# An antibody Fv against a bacterial Rieske domain-containing protein

Target, a bacterial Rieske domain-containing protein: MSEVEYHPVAKVGDLGEEDVMAVFVGEEEIALYNIEGQYFATHGICTHEDIGLADGFVEGDLIECPLHSACFEIKTGKAVTPPAEIDLKTYPVKVEGDTIYVGVEQSI

Starting Fv, numbered sequentially along each chain: VH: QVQLVQSGAEVKKPGSSVKVSCKASGYIFSRFDINWVRQAPGQGLEWIGQINPSSGGTNYNAKFQGRVTITVDKSTTTAYMELSSLRSEDTAVYFCAGNPGNKFLKYFAYWGQGTTVTVSS VL: DIQMTQSPSSLSASVGDRVTITCKASQDIDKFLAWYQQKPGKAPKFLIYYAGFRAWGVPDRFSGSGSGTDFTLTISSLQPEDFATYFCQQYDSSPPTFGQGTKLEIK

A model of the two together, with the target as the first chain:
């Protein structure tokens, strides 16, 4: 049985609109996005290349991998354009006060 | 598995230098800053400095500025700390430790096993 | 540099006891405070970050609280493996600084 545990990863002011940053929960690298004032999170490593998505480019609801232009939907993790074939894992995000939290499943 | 493995114990004379190594797993080396922290016998922890392995950028505690040099070898994923002009009060266990790179995450998540450096005449 | 003051410097307790260790910062550090456990001859072990969030795999008997300048680490029911020295550390500003430690001994 798994339960989602929320961990603080950033302050609201750390990440501007239409941008991405890398954050961590334990050994889990996560890409954190700000899309029109709302926050979303995916696995931080591109599934096509072993490259950090935080170095990529946010365009609307898409994240483009910096190396081969593989694109994923930020809100769903869905692989959209070749060479991307494998979807990104997504994580729930919440904001309490000025602090951004990312939820990660943890076995109980 | 995330690991930091350090070089063995050193015995040094006053006025000499010591260079301690810290072999990092590729995961740590590519994603974390590498820090050096020391602990004198029976005492607390003191931060010496850090290096970002990707950029080579360093930041040192002012107390050690001018006596410490922190470097990396990307090909072996190894960080080094060299402390010069050793004194008896530099006797301590020296740890390497990794933190994720942004301010919110600058806690020391992973630690090497420590390297004992003894400075005596 | 931000000074971190822990109290008590040592504490004797029995298995099953609830213990509390405090840490005071010389200036407001928000919640950028971590706790570490260290056993003799070993490296520190990361326990808690952001004042109250447990690191992966840390038992839930460890809890932290506080913000600003006053922080606590609580162990709700001591186990034999919990007898160690505990350190707080601020990471609000450089250089990161540590408390002097609290040695938790078996009574």
């Amino acid at each position: 049985m798994s339960e989602v545990e929320y961990h603080p990863v950033a302050k609201v002011g750390d990440l501007g609109e239409e941008d991405v940053m890398a954050v961590f929960v334990g050994e889990e690298e996560i890409a954190l996005y700000n899309i029109e004032g709302q926050y979303f999170a995916t696995h931080g490593i591109c599934t096509h290349e072993d490259i950090g998505l935080a170095d990529g480019f946010v365009e609307g609801d898409l994240i483009e991998c910096p190396l081969h232009s593989a694109c994923f939907e930020i809100k769903t993790g869905k692989a959209v354009t070749p060479p991307a074939e494998i979807d990104l894992k997504t994580y729930p995000v919440k904001v309490e006060g000025d602090t951004i939290y990312v939820g990660v499943e943890q076995s109980i | 598995q995330v690991q930091l493995v350090q070089s063995g114990a050193e015995v040094k004379k006053p006025g000499s230098s010591v260079k301690v190594s810290c072999k990092a797993s590729g995961y740590i080396f590519s994603r974390f800053d590498i820090n050096w922290v020391r602990q004198a016998p029976g005492q607390g922890l003191e931060w010496i400095g850090q290096i970002n392995p990707s950029s080579g950028g360093t930041n040192y505690n002012a107390k050690f500025q001018g006596r410490v040099t922190i470097t990396v070898d990307k090909s072996t994923t190894t960080a080094y700390m060299e402390l010069s002009s050793l004194r008896s009060e530099d006797t301590a266990v020296y740890f390497c430790a990794g933190n994720p790179g942004n301010k919110f995450l600058k806690y020391f998540a992973y630690w090497g096993q420590g390297t004992t450096v003894t400075v005596s005449s | 540099d931000i000074q971190m003051t822990q109290s008590p410097s040592s504490l004797s307790a029995s298995v099953g006891d609830r213990v509390t260790i405090t840490c005071k910062a010389s200036q407001d550090i928000d919640k950028f405070l971590a706790w570490y456990q260290q056993k003799p001859g070993k490296a520190p072990k990361f326990l808690i970050y952001y004042a109250g969030f447990r690191a992966w795999g840390v038992p839930d008997r460890f809890s932290g609280s506080g913000s600003g300048t006053d922080f606590t680490l609580t162990i709700s029911s001591l186990q034999p493996e919990d007898f160690a020295t505990y350190f707080c550390q601020q990471y609000d500003s450089s250089p990161p600084t540590f408390g002097q430690g609290t040695k938790l001994e078996i009574k």

All structures and binding outcomes here were predicted by computation, and none was measured.

## Light-chain CDR3 and heavy-chain CDR1

The first mutant was light-chain S93N, made on the starting Fv, which served as the parent (the best design so far). S93, in CDR-L3, had no consistent contact with the target. In silico, the mutation left affinity about where it was, and the parent was kept. The asparagine found no partner either, so this position probably lay outside the interface.

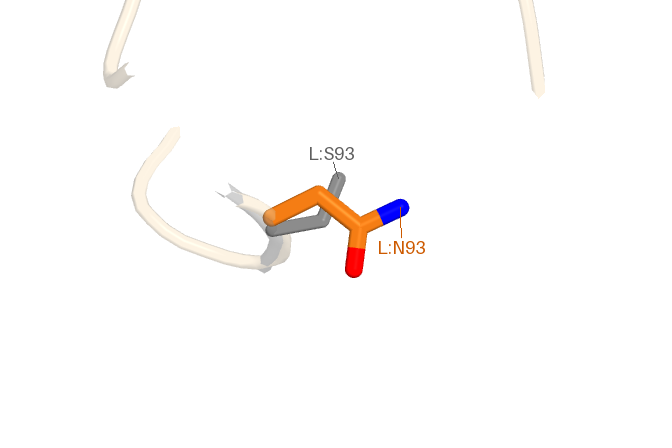
Light-chain S93N, with the old side chain gray and the new one orange; target residues, blue in these close-ups, were too distant to be drawn here. In every panel, a dashed line is a polar contact in that particular model; only those that persist from model to model count as bonds in the text.

Heavy-chain R31M replaced a CDR-H1 arginine that lay against target F24 and E29 and formed a salt bridge with E29. With methionine introduced, predicted binding stayed about the same, and the arginine was retained. M31 kept the F24 contact and gave up E29. The salt bridge apparently added little, as often happens when a charge pair must compete with water.

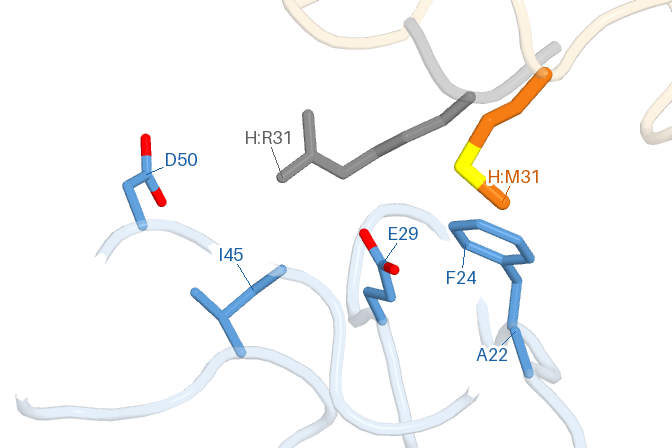
Heavy-chain R31M with target A22, F24, E29, I45 and D50.

## Heavy-chain CDR3 and light-chain CDR2

Heavy-chain L105I changed a CDR-H3 leucine that rested on the target strand carrying V23 and F24. The computed verdict was an equivalent binder, so the parent stood. Isoleucine reached F24 but not V23. Elsewhere, heavy-chain Y110 settled against target E27, and light-chain F32 left target K11. The exact shape of the side chain at 105 seemed to matter little.

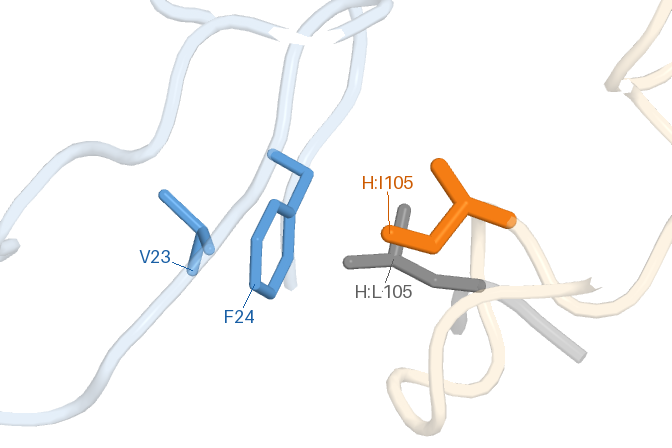
Heavy-chain L105I with target V23 and F24.

Heavy-chain L105V shortened the same leucine over V23 and F24. Predicted binding came out about equal to the parent's, and leucine stayed. Valine also touched only F24, which suggested again that the V23 contact was dispensable.

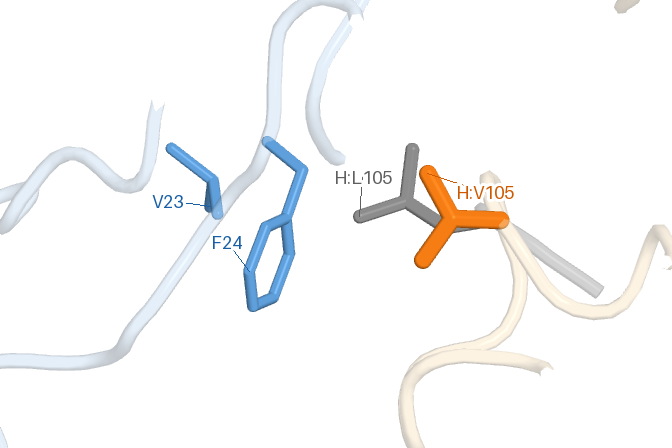
Heavy-chain L105V beside target V23 and F24.

Heavy-chain Y110D replaced a CDR-H3 tyrosine that only grazed the target loop at G26 and E27. Modelled in complex, this mutant seemed no different as a binder and was not adopted. The aspartate sat near the like charge of E27, while heavy-chain F32 picked up target F24 and heavy-chain L105 lost V23. Water may have screened the repulsion at this edge of the site.

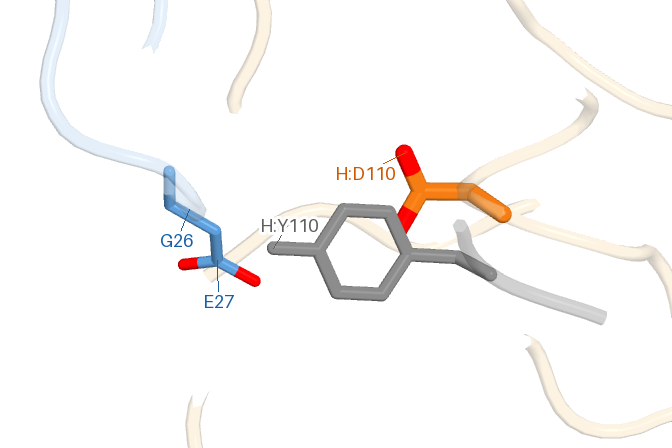
Heavy-chain Y110D with target G26 and E27.

Light-chain R54K exchanged one basic residue for another in CDR-L2, where the arginine just brushed target H7. The calculation indicated no real change in affinity, so the parent remained. Lysine was equally marginal to H7, though heavy-chain F32 again met F24. A conservative swap at the rim presumably had little to disturb.

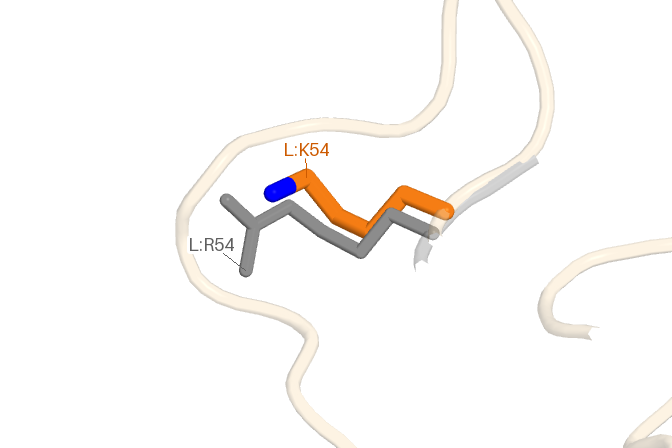
Light-chain R54K, with no target residue near enough to be drawn.

Heavy-chain L105P put a proline in place of the leucine lying on V23 and F24. With this mutation, binding was predicted to weaken, and it was dropped. The complex could not be modelled reliably, so there were no new contacts to read. Since isoleucine and valine had been tolerated, the likely problem was the backbone: proline restricts its torsion and removes the amide hydrogen.

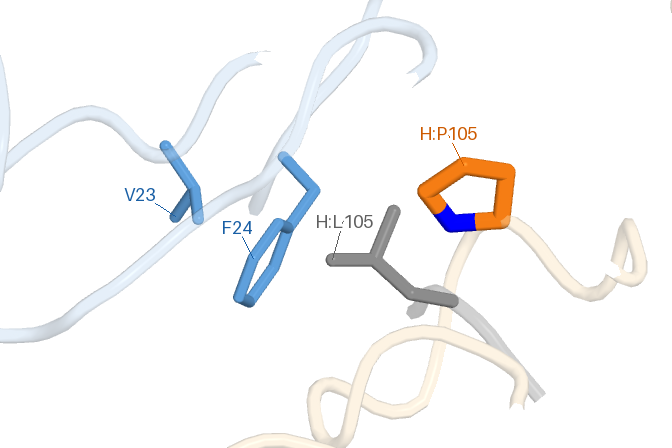
Heavy-chain L105P with target V23 and F24.

## Around the target's N-terminal strand

Light-chain F53I replaced a CDR-L2 phenylalanine that sat against target P8. The prediction was an impaired binder, and the parent was kept. No dependable binding geometry emerged. Aromatic faces stack well on proline rings, and a branched aliphatic side chain, although still hydrophobic, probably could not supply that flat surface.

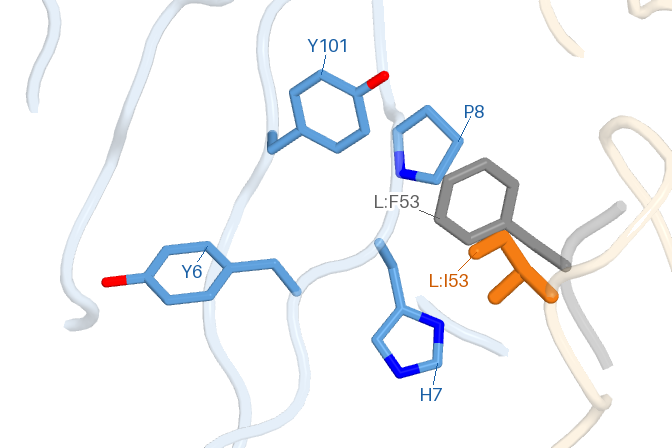
Light-chain F53I with target Y6, H7, P8 and Y101.

Light-chain Y49K altered the framework tyrosine just before CDR-L2, which hydrogen-bonded to target H7 and also leaned on P8. Predicted binding came out far weaker than for the parent, and the mutation was discarded. The model gave no trustworthy placement on the target. Lysine presumably removed the ring from P8 and brought a charge into a spot poorly suited to one.

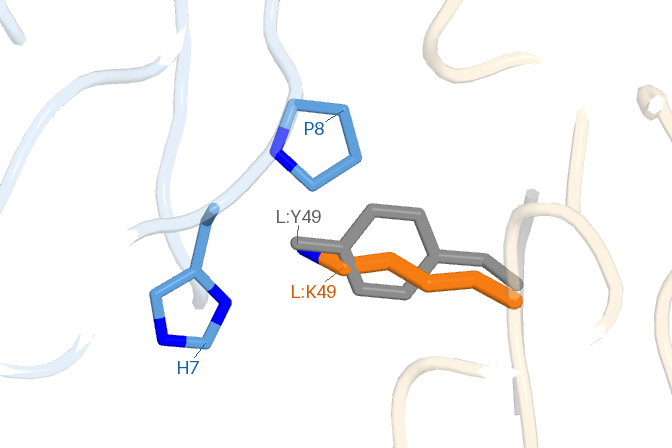
Light-chain Y49K with target H7 and P8.

Light-chain Y49R put arginine in place of the same tyrosine beside H7 and P8. In the model this was seemingly a much weaker binder, so tyrosine stayed. Again the placement was uncertain. The guanidinium group is flat and donates hydrogen bonds, but those properties apparently could not substitute for an uncharged aromatic ring.

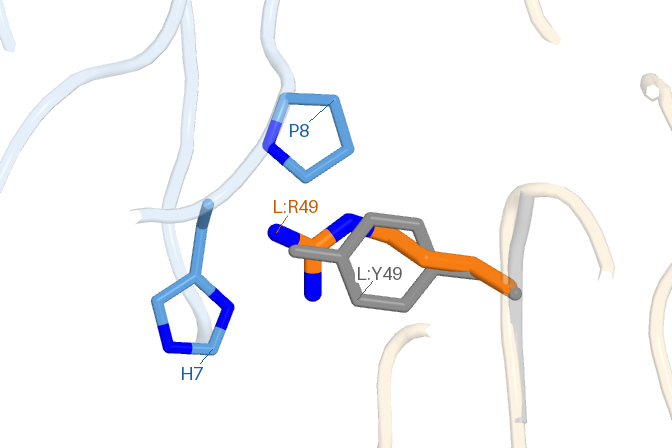
Heavy- and light-chain pose of the parent with the light-chain Y49R mutant laid onto it, showing target H7 and P8.

Heavy-chain N102Y replaced a CDR-H3 asparagine that hydrogen-bonded to the backbone of target A22. In silico, affinity was essentially unaltered, and the parent stood. The tyrosine lay across M21 and A22 instead, while heavy-chain F32 gained target F24 and heavy-chain Y110 gained E27. The added packing may have roughly repaid the lost hydrogen bond.

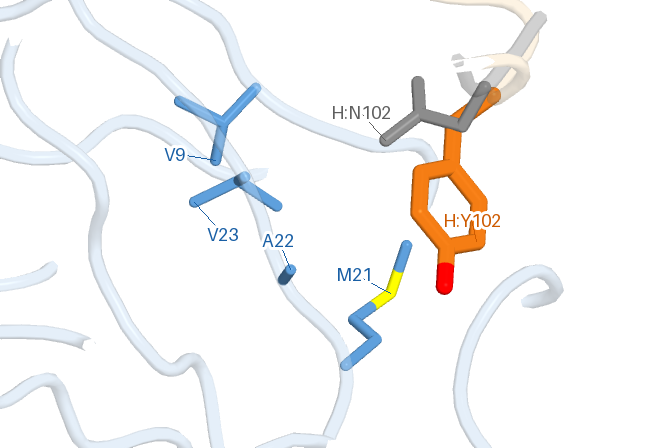
Heavy-chain N102Y with target V9, M21, A22 and V23.

Light-chain Y49D placed a short acidic side chain where the tyrosine had met H7 and P8. Once it was introduced, predicted binding weakened, though less severely than with lysine or arginine, and it was not kept. No reliable complex was obtained. Because both signs of charge had now been unfavorable, the common cause was probably loss of the tyrosine or burial of any charge.

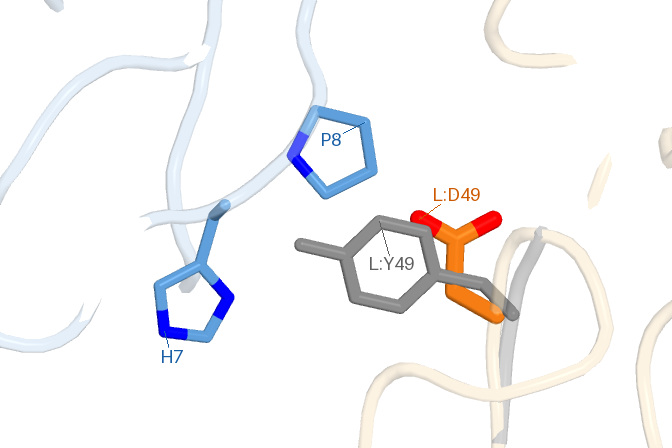
Light-chain Y49D laid onto the parent's pose, with target H7 and P8.

Heavy-chain F104P changed the CDR-H3 phenylalanine that spread over target P8, V9, A10 and K11 and reached T99 on another strand. The computed verdict was a severely impaired binder, and the parent was retained. The mutant could not be placed with confidence. Proline likely had too little reach to cover this patch and may also have distorted the loop.

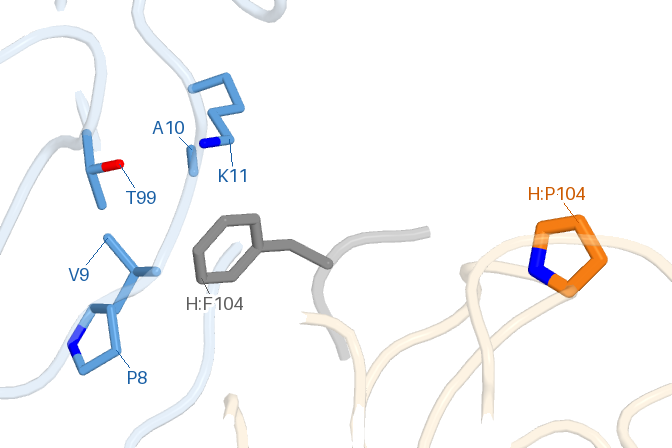
Heavy-chain F104P laid onto the parent's pose, with target P8, V9, A10, K11 and T99.

Heavy-chain F104L put leucine in place of that phenylalanine over P8 to K11 and T99. Predicted binding came out far stronger than for the parent, and this mutant became the new parent. Leucine kept P8, V9 and A10 but no longer touched K11 or T99. Heavy-chain N102 gained a hydrogen bond to the backbone of target V9, light-chain Y49 traded its bond to H7 for one to the backbone of P8, and heavy-chain F32 met F24.

The mutated residue thus touched less of the target while its neighbors engaged the strand's backbone. A plausible reading was that phenylalanine had been too bulky, and that leucine let the surfaces seat more closely while keeping the reach and backbone freedom that proline lacked.

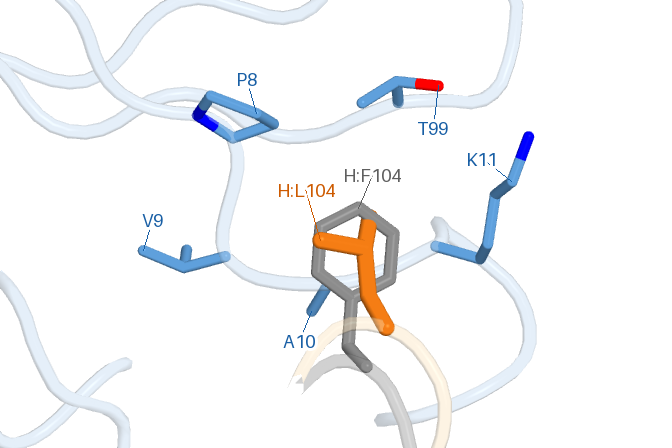
Heavy-chain F104L with target P8, V9, A10, K11 and T99.

## The F24 and P8 patches

Heavy-chain R31H was made on the F104L parent, in which the arginine lay against target F24 and E29 and formed salt bridges with E29 and D55. As modelled, it seemed no different as a binder and was not carried forward. Histidine left F24 but touched E29 and hydrogen-bonded to both acidic residues. Heavy-chain I28 gained target I45, and heavy-chain Y110 gained E27 and a hydrogen bond to the G26 backbone, while light-chain F32 and Y50 lost their packing with K11 and T99, respectively. As with methionine, a full positive charge at 31 appeared unnecessary.

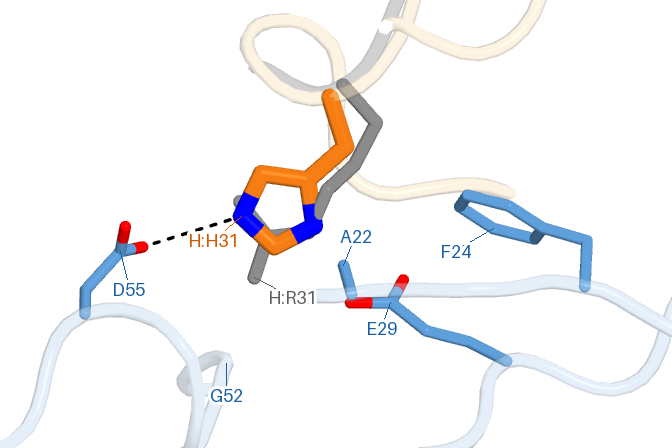
Heavy-chain R31H with target A22, F24, E29, G52 and D55.

Light-chain F53V replaced the phenylalanine that, in this parent, touched target Y101 as well as P8. The mutation was computed to lower affinity and was dropped. Valine held P8 but did not reach Y101, and light-chain F32 and Y50 again slipped from K11 and T99. Together with the isoleucine result, this suggested that the site needed the breadth of an aromatic ring.

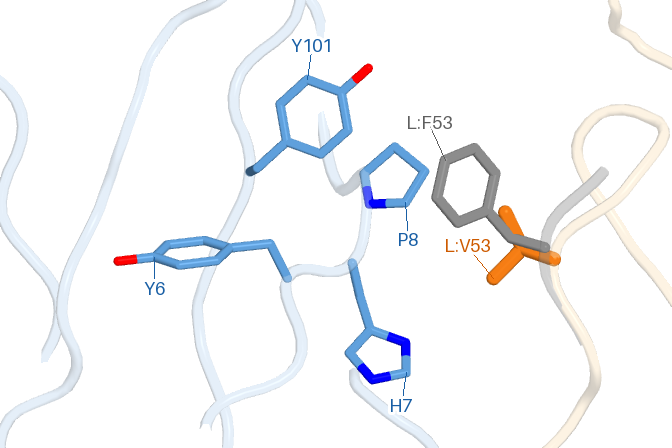
Light-chain F53V with target Y6, H7, P8 and Y101.

Heavy-chain F32Y added a hydroxyl to the CDR-H1 ring that rested on target F24. With it in place, binding was predicted to improve, and the F104L/F32Y mutant became the parent. Tyrosine kept the F24 contact and showed no hydrogen bond of its own to the target. The backbone of heavy-chain V2 now bonded to E27, heavy-chain Y110 bonded to the G26 backbone, and heavy-chain L104 reached K11. On the light chain, D30 lost its salt bridge to K11, F32 left K11, and Y50 no longer packed against T99.

The heavy chain may have settled toward the G26–E27 loop. However, the Y110 bond had also appeared with R31H without a predicted benefit, so the contacts did not fully explain the gain.

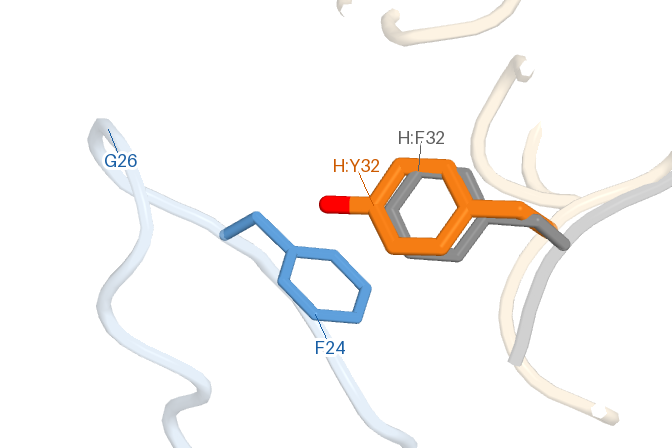
Heavy-chain F32Y with target F24 and G26.

Heavy-chain L105Q put a polar side chain in place of the leucine, which now lay on target V9 and V23. The predicted verdict was an equivalent binder, so leucine stayed. Glutamine lay against V9 and F24 and hydrogen-bonded to the F24 backbone, which may have offset its lower hydrophobicity. Of the replacements tried at 105, only proline had carried a computed cost.

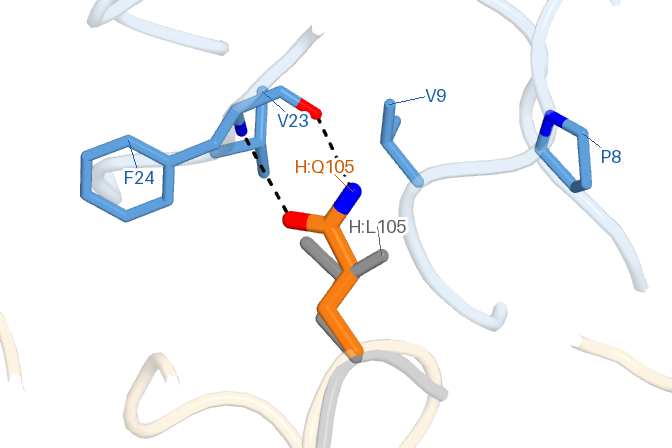
Heavy-chain L105Q with target P8, V9, V23 and F24.

## What the target wants from a binder

The best design carried heavy-chain F32Y/F104L. It was predicted to bind far better than the starting Fv, with a confidently modelled interface.

Final Fv: VH: QVQLVQSGAEVKKPGSSVKVSCKASGYIFSRYDINWVRQAPGQGLEWIGQINPSSGGTNYNAKFQGRVTITVDKSTTTAYMELSSLRSEDTAVYFCAGNPGNKLLKYFAYWGQGTTVTVSS VL: DIQMTQSPSSLSASVGDRVTITCKASQDIDKFLAWYQQKPGKAPKFLIYYAGFRAWGVPDRFSGSGSGTDFTLTISSLQPEDFATYFCQQYDSSPPTFGQGTKLEIK

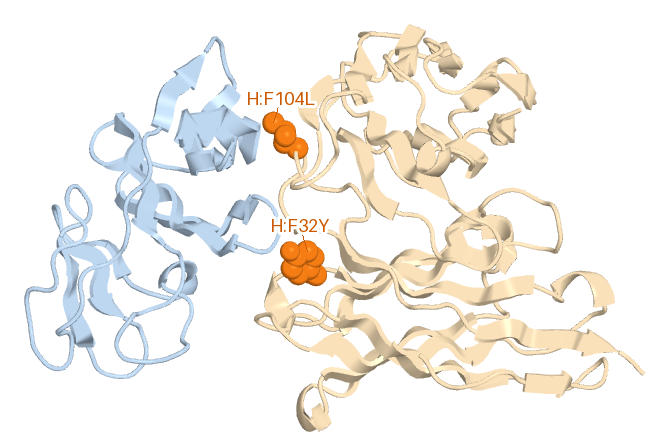
The whole final complex, with the target pale blue, the binder pale orange and the side chains that differ from the start shown as orange spheres.

The predictions favored a close fit along the target strand from P8 to K11. Heavy-chain 104 did best as leucine, a hydrophobic residue less bulky than phenylalanine, with heavy-chain N102 and light-chain Y49 hydrogen-bonding to the strand's backbone. Around P8 they favored aromatic rings, namely tyrosine at light-chain 49 and phenylalanine at light-chain 53. Light-chain Y50 and W56 also contacted the target but were never varied.

At the patch around F24, tyrosine was preferred to phenylalanine at heavy-chain 32, with the unvaried heavy-chain P100 alongside. Heavy-chain 31, 102, 105 and 110 and light-chain 54 and 93 accepted substitutions with little predicted effect, and the salt bridges from heavy-chain R31 appeared optional.

The changes the predictions disfavored were a charge of either sign at light-chain 49, a branched aliphatic residue at light-chain 53, and proline at heavy-chain 104 or 105.